# Substitutions in a nanobody designed against a putative uroporphyrin-III C-methyltransferase

The target was a putative uroporphyrin-III C-methyltransferase from Gammaproteobacteria, possibly a single domain of it.

Target sequence: MIVCKRVYEDKDGYNEGYRVLVDKLWPRGVKKADFHYDEWNKAVAPSTELRKWFHETEDFAEFTQRYNKELEASPENWQSLLAIAKEKSLVLLYSGKDEQHNNAVVLKNFLEHRLSEIK

Starting nanobody, numbered sequentially along the chain: EVQLVESGGGLVQAGGSLRLFCAASGFTVRSSIMAWLRQAPGKRREWVALIPKKGSTVYADSVKDRFTISRDNAKNTVSLQMNSLKPEDTAIYFCARQDDGEGLLWGQGTQVTVSS

In silico complex, binder last:
Amino acid sequence: MIVCKRVYEDKDGYNEGYRVLVDKLWPRGVKKADFHYDEWNKAVAPSTELRKWFHETEDFAEFTQRYNKELEASPENWQSLLAIAKEKSLVLLYSGKDEQHNNAVVLKNFLEHRLSEIK
Amino acid sequence: EVQLVESGGGLVQAGGSLRLFCAASGFTVRSSIMAWLRQAPGKRREWVALIPKKGSTVYADSVKDRFTISRDNAKNTVSLQMNSLKPEDTAIYFCARQDDGEGLLWGQGTQVTVSS
């Protein structure tokens, strides 16, 4: 099971599954010592150029298409996450305010599609 | 300053075993997420195994039950025990740090060739 969870809405923070931050930048105002996470996977996050482009345009459909292409180009960045998701819950942590239109949601759908292809 | 140096590769018959080593400097493997990746001729680099900071090791389906990743905190090394080797395991093997915020950092690689 793959879930997306906003860092600032994760009060409890205890370890249900493998918790991976998928943002390029560390969440503002959050100390690493005070936050429960297993991995900060900066490499799987959208490129800096794509992140800035999305911030300016707010075109989520085009962001989705471009981010999927970035993921397809570098499978080594997410293959471990896919393998983890087969064995336990994978929690994709993100910091953005829009809980419906963000990189973690796109990554979740990407990984779920890949899991369905294995069957 | 951060360096990863892989070793232990070589030529081996199908069904044989090899143990790869990765010497780390500039950081501690105890507090890092470490991985092995490989790249076969003409193919993309693929992830093979991961040892998280805490919890169980994870493997690609193609190597599960044949390969074992481990670390030696005293020597600051990571190793990959490869058993029941197949010709399709032929590749350059890379040790990688999947570190907090630095992305994937990998060494120069060590060649493993499995003959039939």

All structures and binding outcomes described here were predicted by computation, and none was measured.

## Tyr59 to Ile

The first round replaced Tyr59, a CDR2 residue that only grazed the target's Ala83, with Ile. The binder bearing this substitution was predicted to underperform the starting design, which remained the reference. Ile59 made no lasting contact with the target. So marginal a loss hardly explained the result, and the aromatic ring may instead have supported the nanobody's own structure.

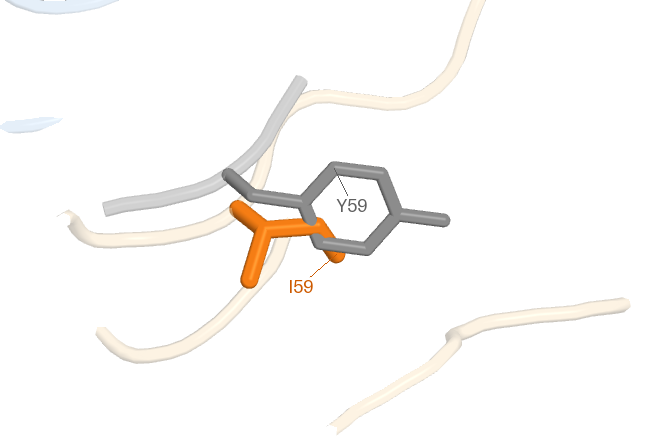
Tyr59 to Ile, with no target residue near enough to be drawn; in all close-ups the old side chain is gray, the new one orange and target residues blue. Here and below, any dashes link polar atoms that lie close in one sampled model; the text goes by what most predictions agree on, which may be fewer bonds.

## Gln98 to Ile

Gln98 in CDR3, which hydrogen-bonded to the target's Glu39 and Ser80 and lay against Glu39, was changed to Ile. The resulting complex was predicted to be far less tightly bound than the reference. Ile98 merely brushed Glu39. A hydrocarbon side chain cannot form hydrogen bonds, and their loss probably accounted for the decline.

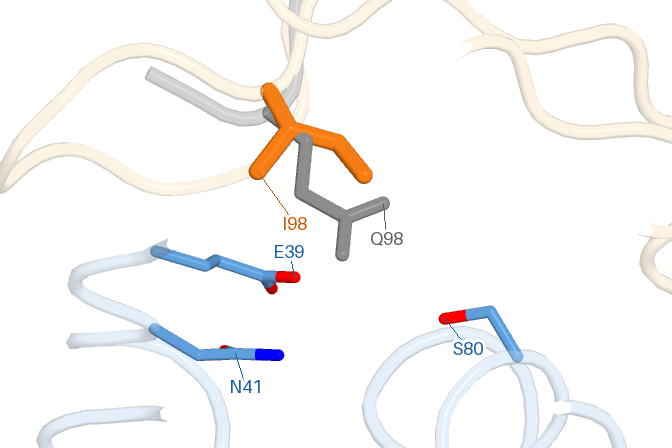
Gln98 to Ile, shown with target Glu39, Asn41 and Ser80.

## Pro52 to Met

Pro52 in CDR2, in faint contact with the target's Tyr18, was replaced by Met. In the prediction, this variant bound the target better, and it became the reference. Met52 rested against both Tyr18 and Ile84 of the target, while the binder's Val58 lost its contact with Ala83. The long, flexible, nonpolar side chain seemed to span a hydrophobic patch that proline could scarcely reach.

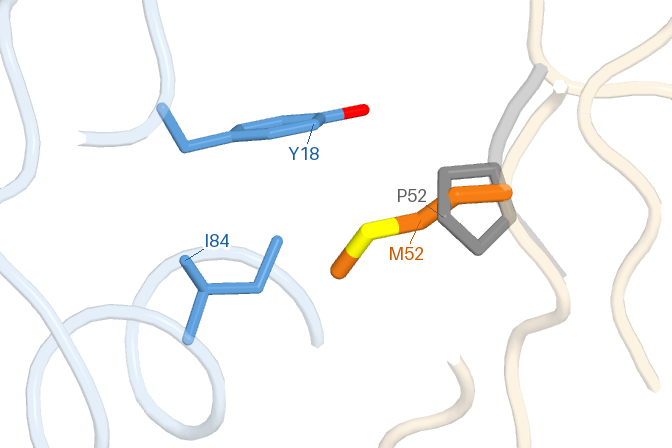
Pro52 to Met, shown with target Tyr18 and Ile84.

## Lys53 to Tyr

On the Met52 background, Tyr was substituted for Lys53, a CDR2 residue at the fringe of the target's Asp38. The binder bearing Tyr53 was predicted to underperform the reference. The ring lay against Asp38, and the binder's Val58 regained Ala83. These added contacts may have been worth less than a positive charge near an acidic residue.

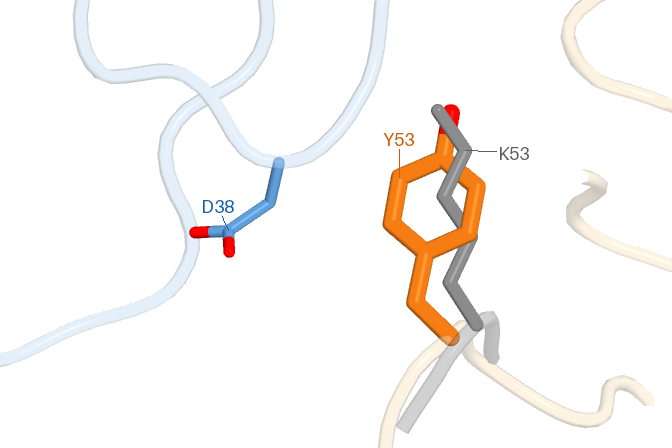
Lys53 to Tyr, shown with target Asp38.

## Leu50 to Arg

Leu50 in CDR2, which lightly touched the target's Ser80 and Ile84, was changed to Arg. The complex with this variant was modelled as less tightly bound than the reference. Arg50 formed a salt bridge with the target's Glu39 and both contacted and hydrogen-bonded to Ser80. Elsewhere in the binder, Val58 regained Ala83, but Gln98 lost its bond to Ser80. Arginine thus appeared to compete for a partner that Gln98 already served.

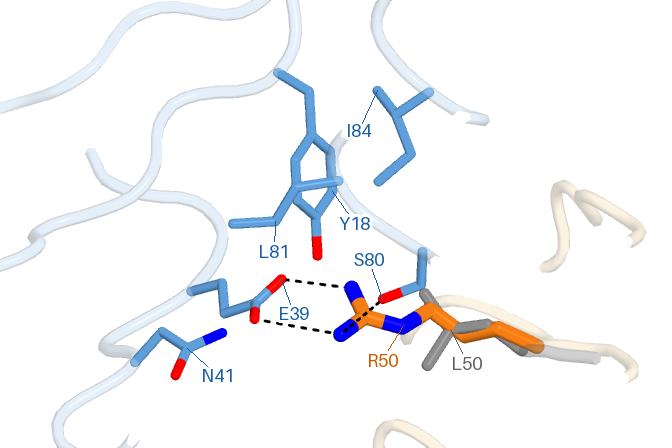
Leu50 to Arg, shown with target Tyr18, Glu39, Asn41, Ser80, Leu81 and Ile84.

## Met52 to Leu

Met52, which spanned the target's Tyr18 and Ile84, was next replaced by Leu. This variant was expected to bind the target far worse than the reference. Leu52 kept Tyr18 but lost Ile84, and the return of the binder's Val58 to Ala83 did not compensate. Leucine is also hydrophobic, so its shorter, branched shape was the likely difficulty.

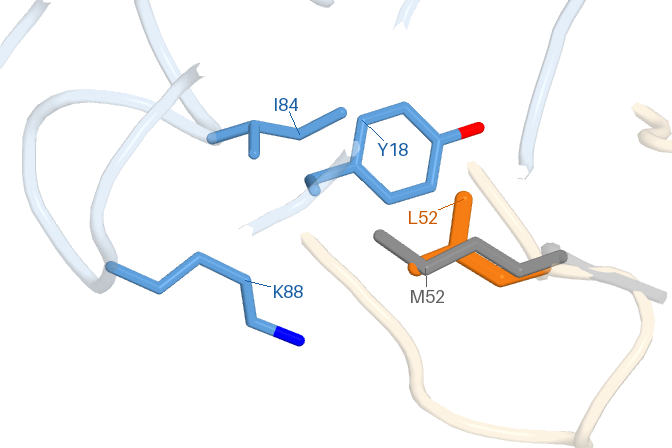
Met52 to Leu, shown with target Tyr18, Ile84 and Lys88.

## Met52 to Arg

The same Met52, lying against the target's Tyr18 and Ile84, was then changed to Arg. The binder bearing Arg52 was predicted to fall far short of the reference, and Met was retained. Again only the Tyr18 contact survived, and the binder's Val58 returned to Ala83. Arginine has ample length but a charged tip, which suggested that engaging Ile84 required both reach and nonpolar character.

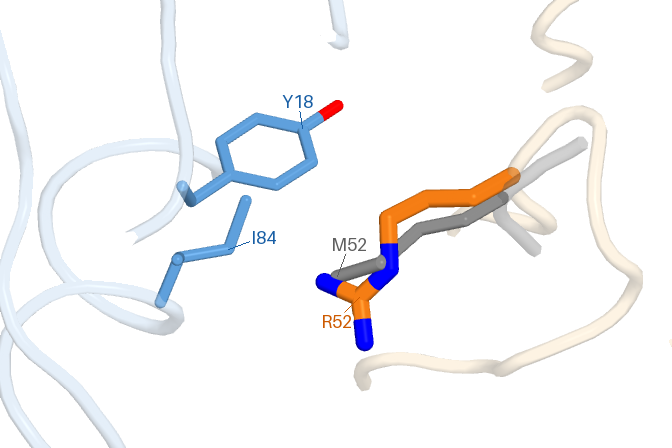
Met52 to Arg, shown with target Tyr18 and Ile84.

## Leu50 to Tyr

Tyr was substituted for Leu50, with its light contacts to the target's Ser80 and Ile84. The predicted complex was far less tightly bound than the reference. Tyr50 hydrogen-bonded to the target's Glu39 and pressed against Glu39, Ser80 and Ile84, while the binder's Gln98 lost its bonds to Glu39 and Ser80 and settled against Asn41. As with arginine, a larger residue at position 50 apparently gained its contacts at the expense of Gln98.

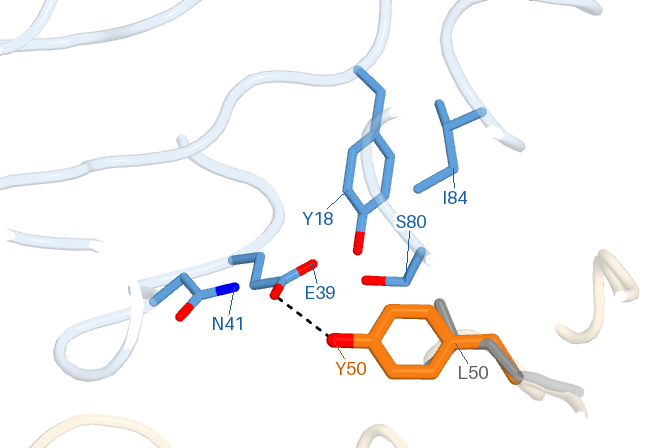
Leu50 to Tyr, shown with target Tyr18, Glu39, Asn41, Ser80 and Ile84.

## Asp100 to Asn

Asp100 in CDR3, whose backbone hydrogen-bonded to that of the target's Trp40 in the reference, was changed to Asn. This variant was computed to bind the target worse. Asn100 only skimmed the target's Lys32 and Trp40, and the backbone bond was gone. Since either residue can form such a bond, the effect was probably indirect, with the loss of charge shifting the loop.

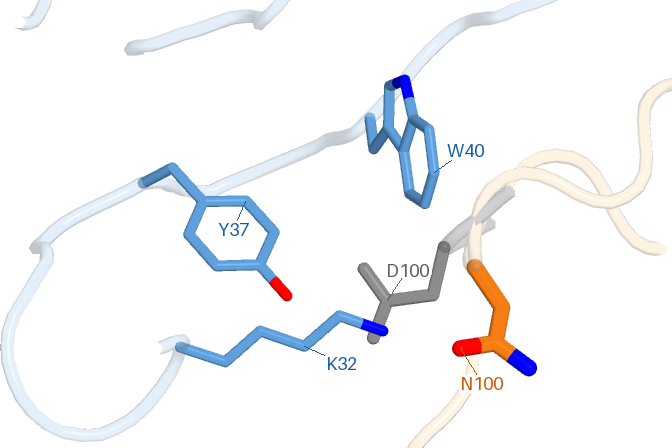
Asp100 to Asn, shown with target Lys32, Tyr37 and Trp40.

## Gln98 to Leu

Gln98, still hydrogen-bonded to the target's Glu39 and Ser80, was replaced by Leu. The binder bearing Leu98 was predicted to perform far below the reference. It could not be placed reliably on the target, so no contacts could be assigned. The result agreed with that for isoleucine in suggesting that a nonpolar side chain could not stand in for the amide.

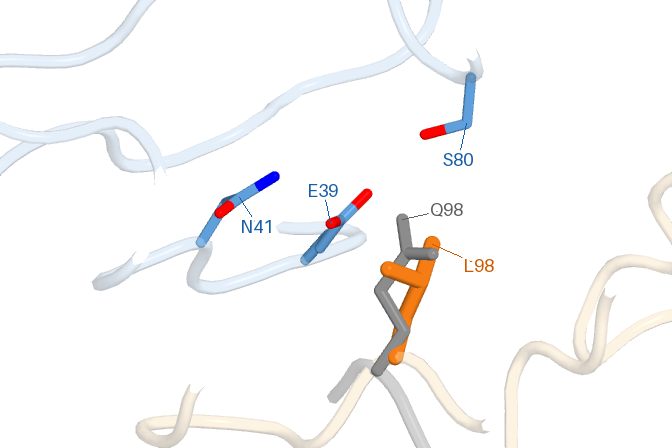
Gln98 to Leu, shown with target Glu39, Asn41 and Ser80.

## Thr57 to Asn

Thr57 in CDR2, which had no persistent contact with the target, was changed to Asn. The complex with this variant was predicted to be less tightly bound than the reference. Asn57 also stayed clear of the target, and the contacts offered no explanation.

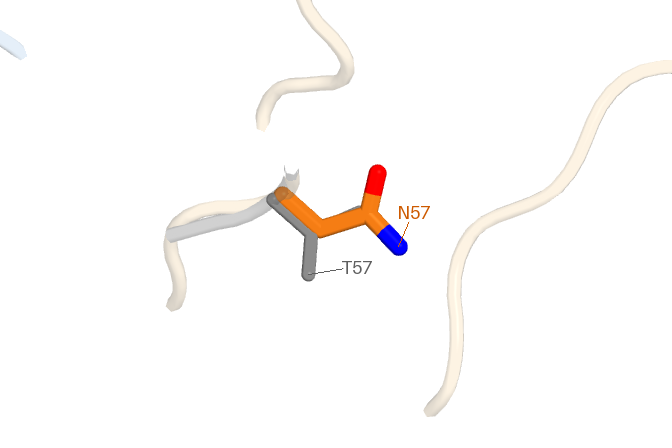
Thr57 to Asn, with no target residue near enough to be drawn.

## Ile33 to Thr

Ile33 in CDR1, which rested against the target's Glu39, was replaced by Thr. In the prediction, this variant bound the target far worse than the reference. Thr33 left Glu39 and made only glancing contact with Tyr18 and Asp38, and the binder's Gln98 lost its bond to Ser80. A nonpolar surface at position 33 may have helped to hold Glu39 and Gln98 in their arrangement.

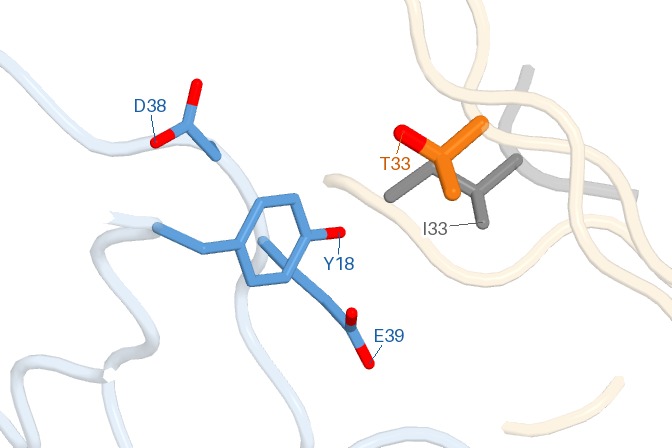
Ile33 to Thr, shown with target Tyr18, Asp38 and Glu39.

## Ile33 to Val

Ile33, the neighbor of the target's Glu39, was then changed to Val. The binder bearing Val33 was predicted to outperform the reference and replaced it, carrying Met52 forward. Val33 kept the contact with Glu39, and the binder's Asp99 now lay against Glu39 too. The smaller side chain may have let CDR3 approach more closely. Because valine and threonine are similar in size and shape, their opposite outcomes implied that the position also had to remain nonpolar.

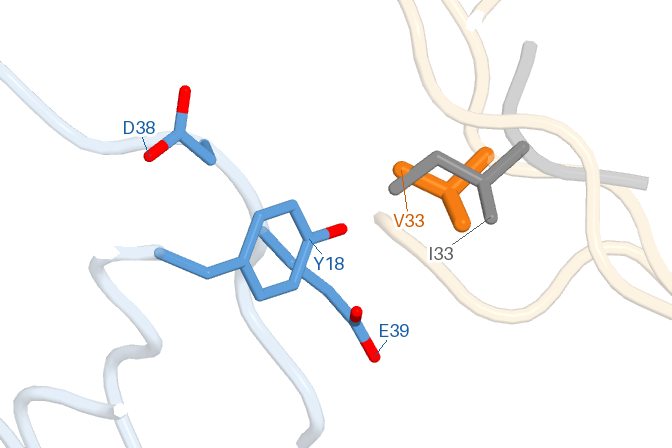
Ile33 to Val, shown with target Tyr18, Asp38 and Glu39.

## Val58 to Leu

With Val33 and Met52 in place, Leu was substituted for Val58, a CDR2 residue in contact with the target's Ile84. The resulting complex was modelled as less tightly bound than the reference. Leu58 kept Ile84 and also reached the target's Glu87. The contacts did not account for the decline, although a nonpolar group may gain little from lying beside a carboxylate.

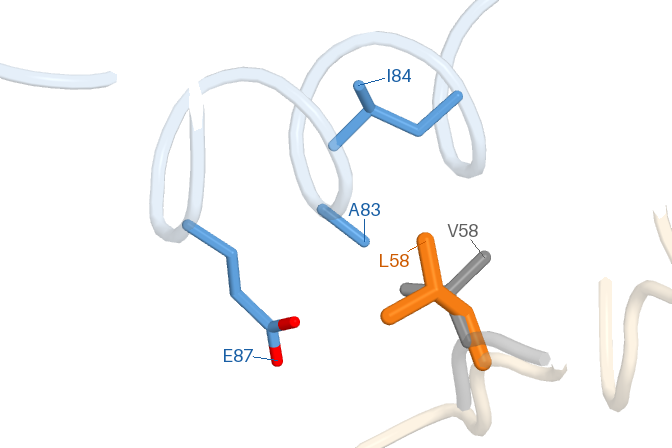
Val58 to Leu, shown with target Ala83, Ile84 and Glu87.

## Asp99 to Asn

Asp99 in CDR3, which lay against the target's Glu39 and hydrogen-bonded to the backbone of Trp40, was changed to Asn. This variant was expected to bind the target far worse than the reference. Asn99 still touched Glu39 but now bonded to Trp40 through its own backbone, as did the binder's Gly101, and Met52 reached the target's Lys88. Meanwhile, the binder's Val33 lost contact with Glu39, Leu37 lost Glu76, and Gln98 lost its bond to Glu39. The carboxylate, a good acceptor for a backbone NH, had probably anchored the loop in a position on which these other contacts depended.

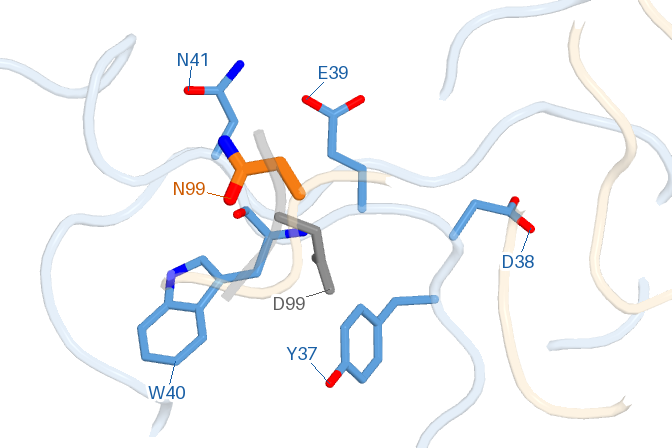
Asp99 to Asn, shown with target Tyr37, Asp38, Glu39, Trp40 and Asn41.

## Gln98 to Lys

Gln98, with its hydrogen bonds to the target's Glu39 and Ser80, was replaced by Lys. The binder bearing Lys98 was predicted to underperform the reference by a wide margin. Lys98 bonded to Ser80 but not to Glu39, despite their opposite charges, and the binder's Val33 and Asp99 also lost contact with Glu39. Polarity alone seemed insufficient, perhaps because lysine is longer and only donates hydrogen bonds, whereas an amide both donates and accepts them.

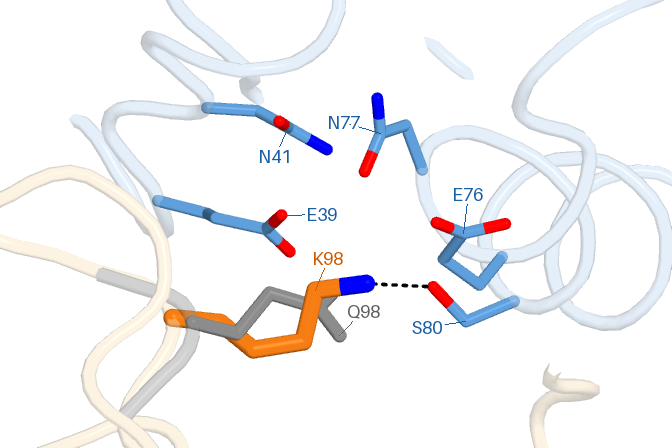
Gln98 to Lys, shown with target Glu39, Asn41, Glu76, Asn77 and Ser80.

## The resulting design

The best design combined Pro52 to Met with Ile33 to Val. Its interface was modelled with confidence, and it was predicted to bind far better than the starting nanobody.

Its sequence was: EVQLVESGGGLVQAGGSLRLFCAASGFTVRSSVMAWLRQAPGKRREWVALIMKKGSTVYADSVKDRFTISRDNAKNTVSLQMNSLKPEDTAIYFCARQDDGEGLLWGQGTQVTVSS

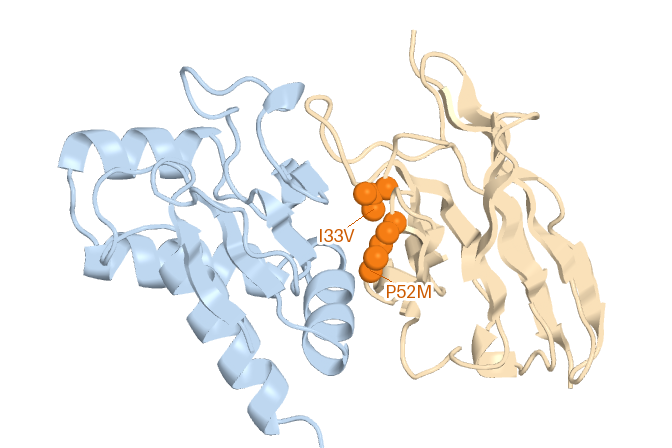
The whole complex, with the target pale blue, the binder pale orange and the side chains that differ from the start as orange spheres.

## What the target required of a binder

The predictions favored a binder that joined the target's strand around Glu39 and Trp40 to the helix carrying Ser80 and Ile84. In the binder, this called for a glutamine at position 98 to link Glu39 with Ser80, an aspartate at 99 to engage the Trp40 backbone, a small nonpolar valine at 33 against Glu39, and a flexible methionine at 52 across Tyr18 and Ile84. Val58, also against Ile84, was preferred to leucine.

Other binder residues completed the modelled interface but were never varied. Trp47 lay along the target's Gln79, Ser80 and Ala83, Leu37 met Glu76, and the Gly101 backbone bonded to Lys42. Asp61 and Lys64 formed salt bridges with Lys86 and Glu87, respectively.

The predictions disfavored nonpolar or positively charged replacements for Gln98, a hydroxyl at 33, leucine or arginine at 52, and neutralization of Asp99 or Asp100. The peripheral substitutions tried at 53, 57 and 59 were also unfavorable. Bulky residues at 50 were to be avoided even though they added contacts, apparently because they disturbed the hydrogen bonds that Gln98 already made.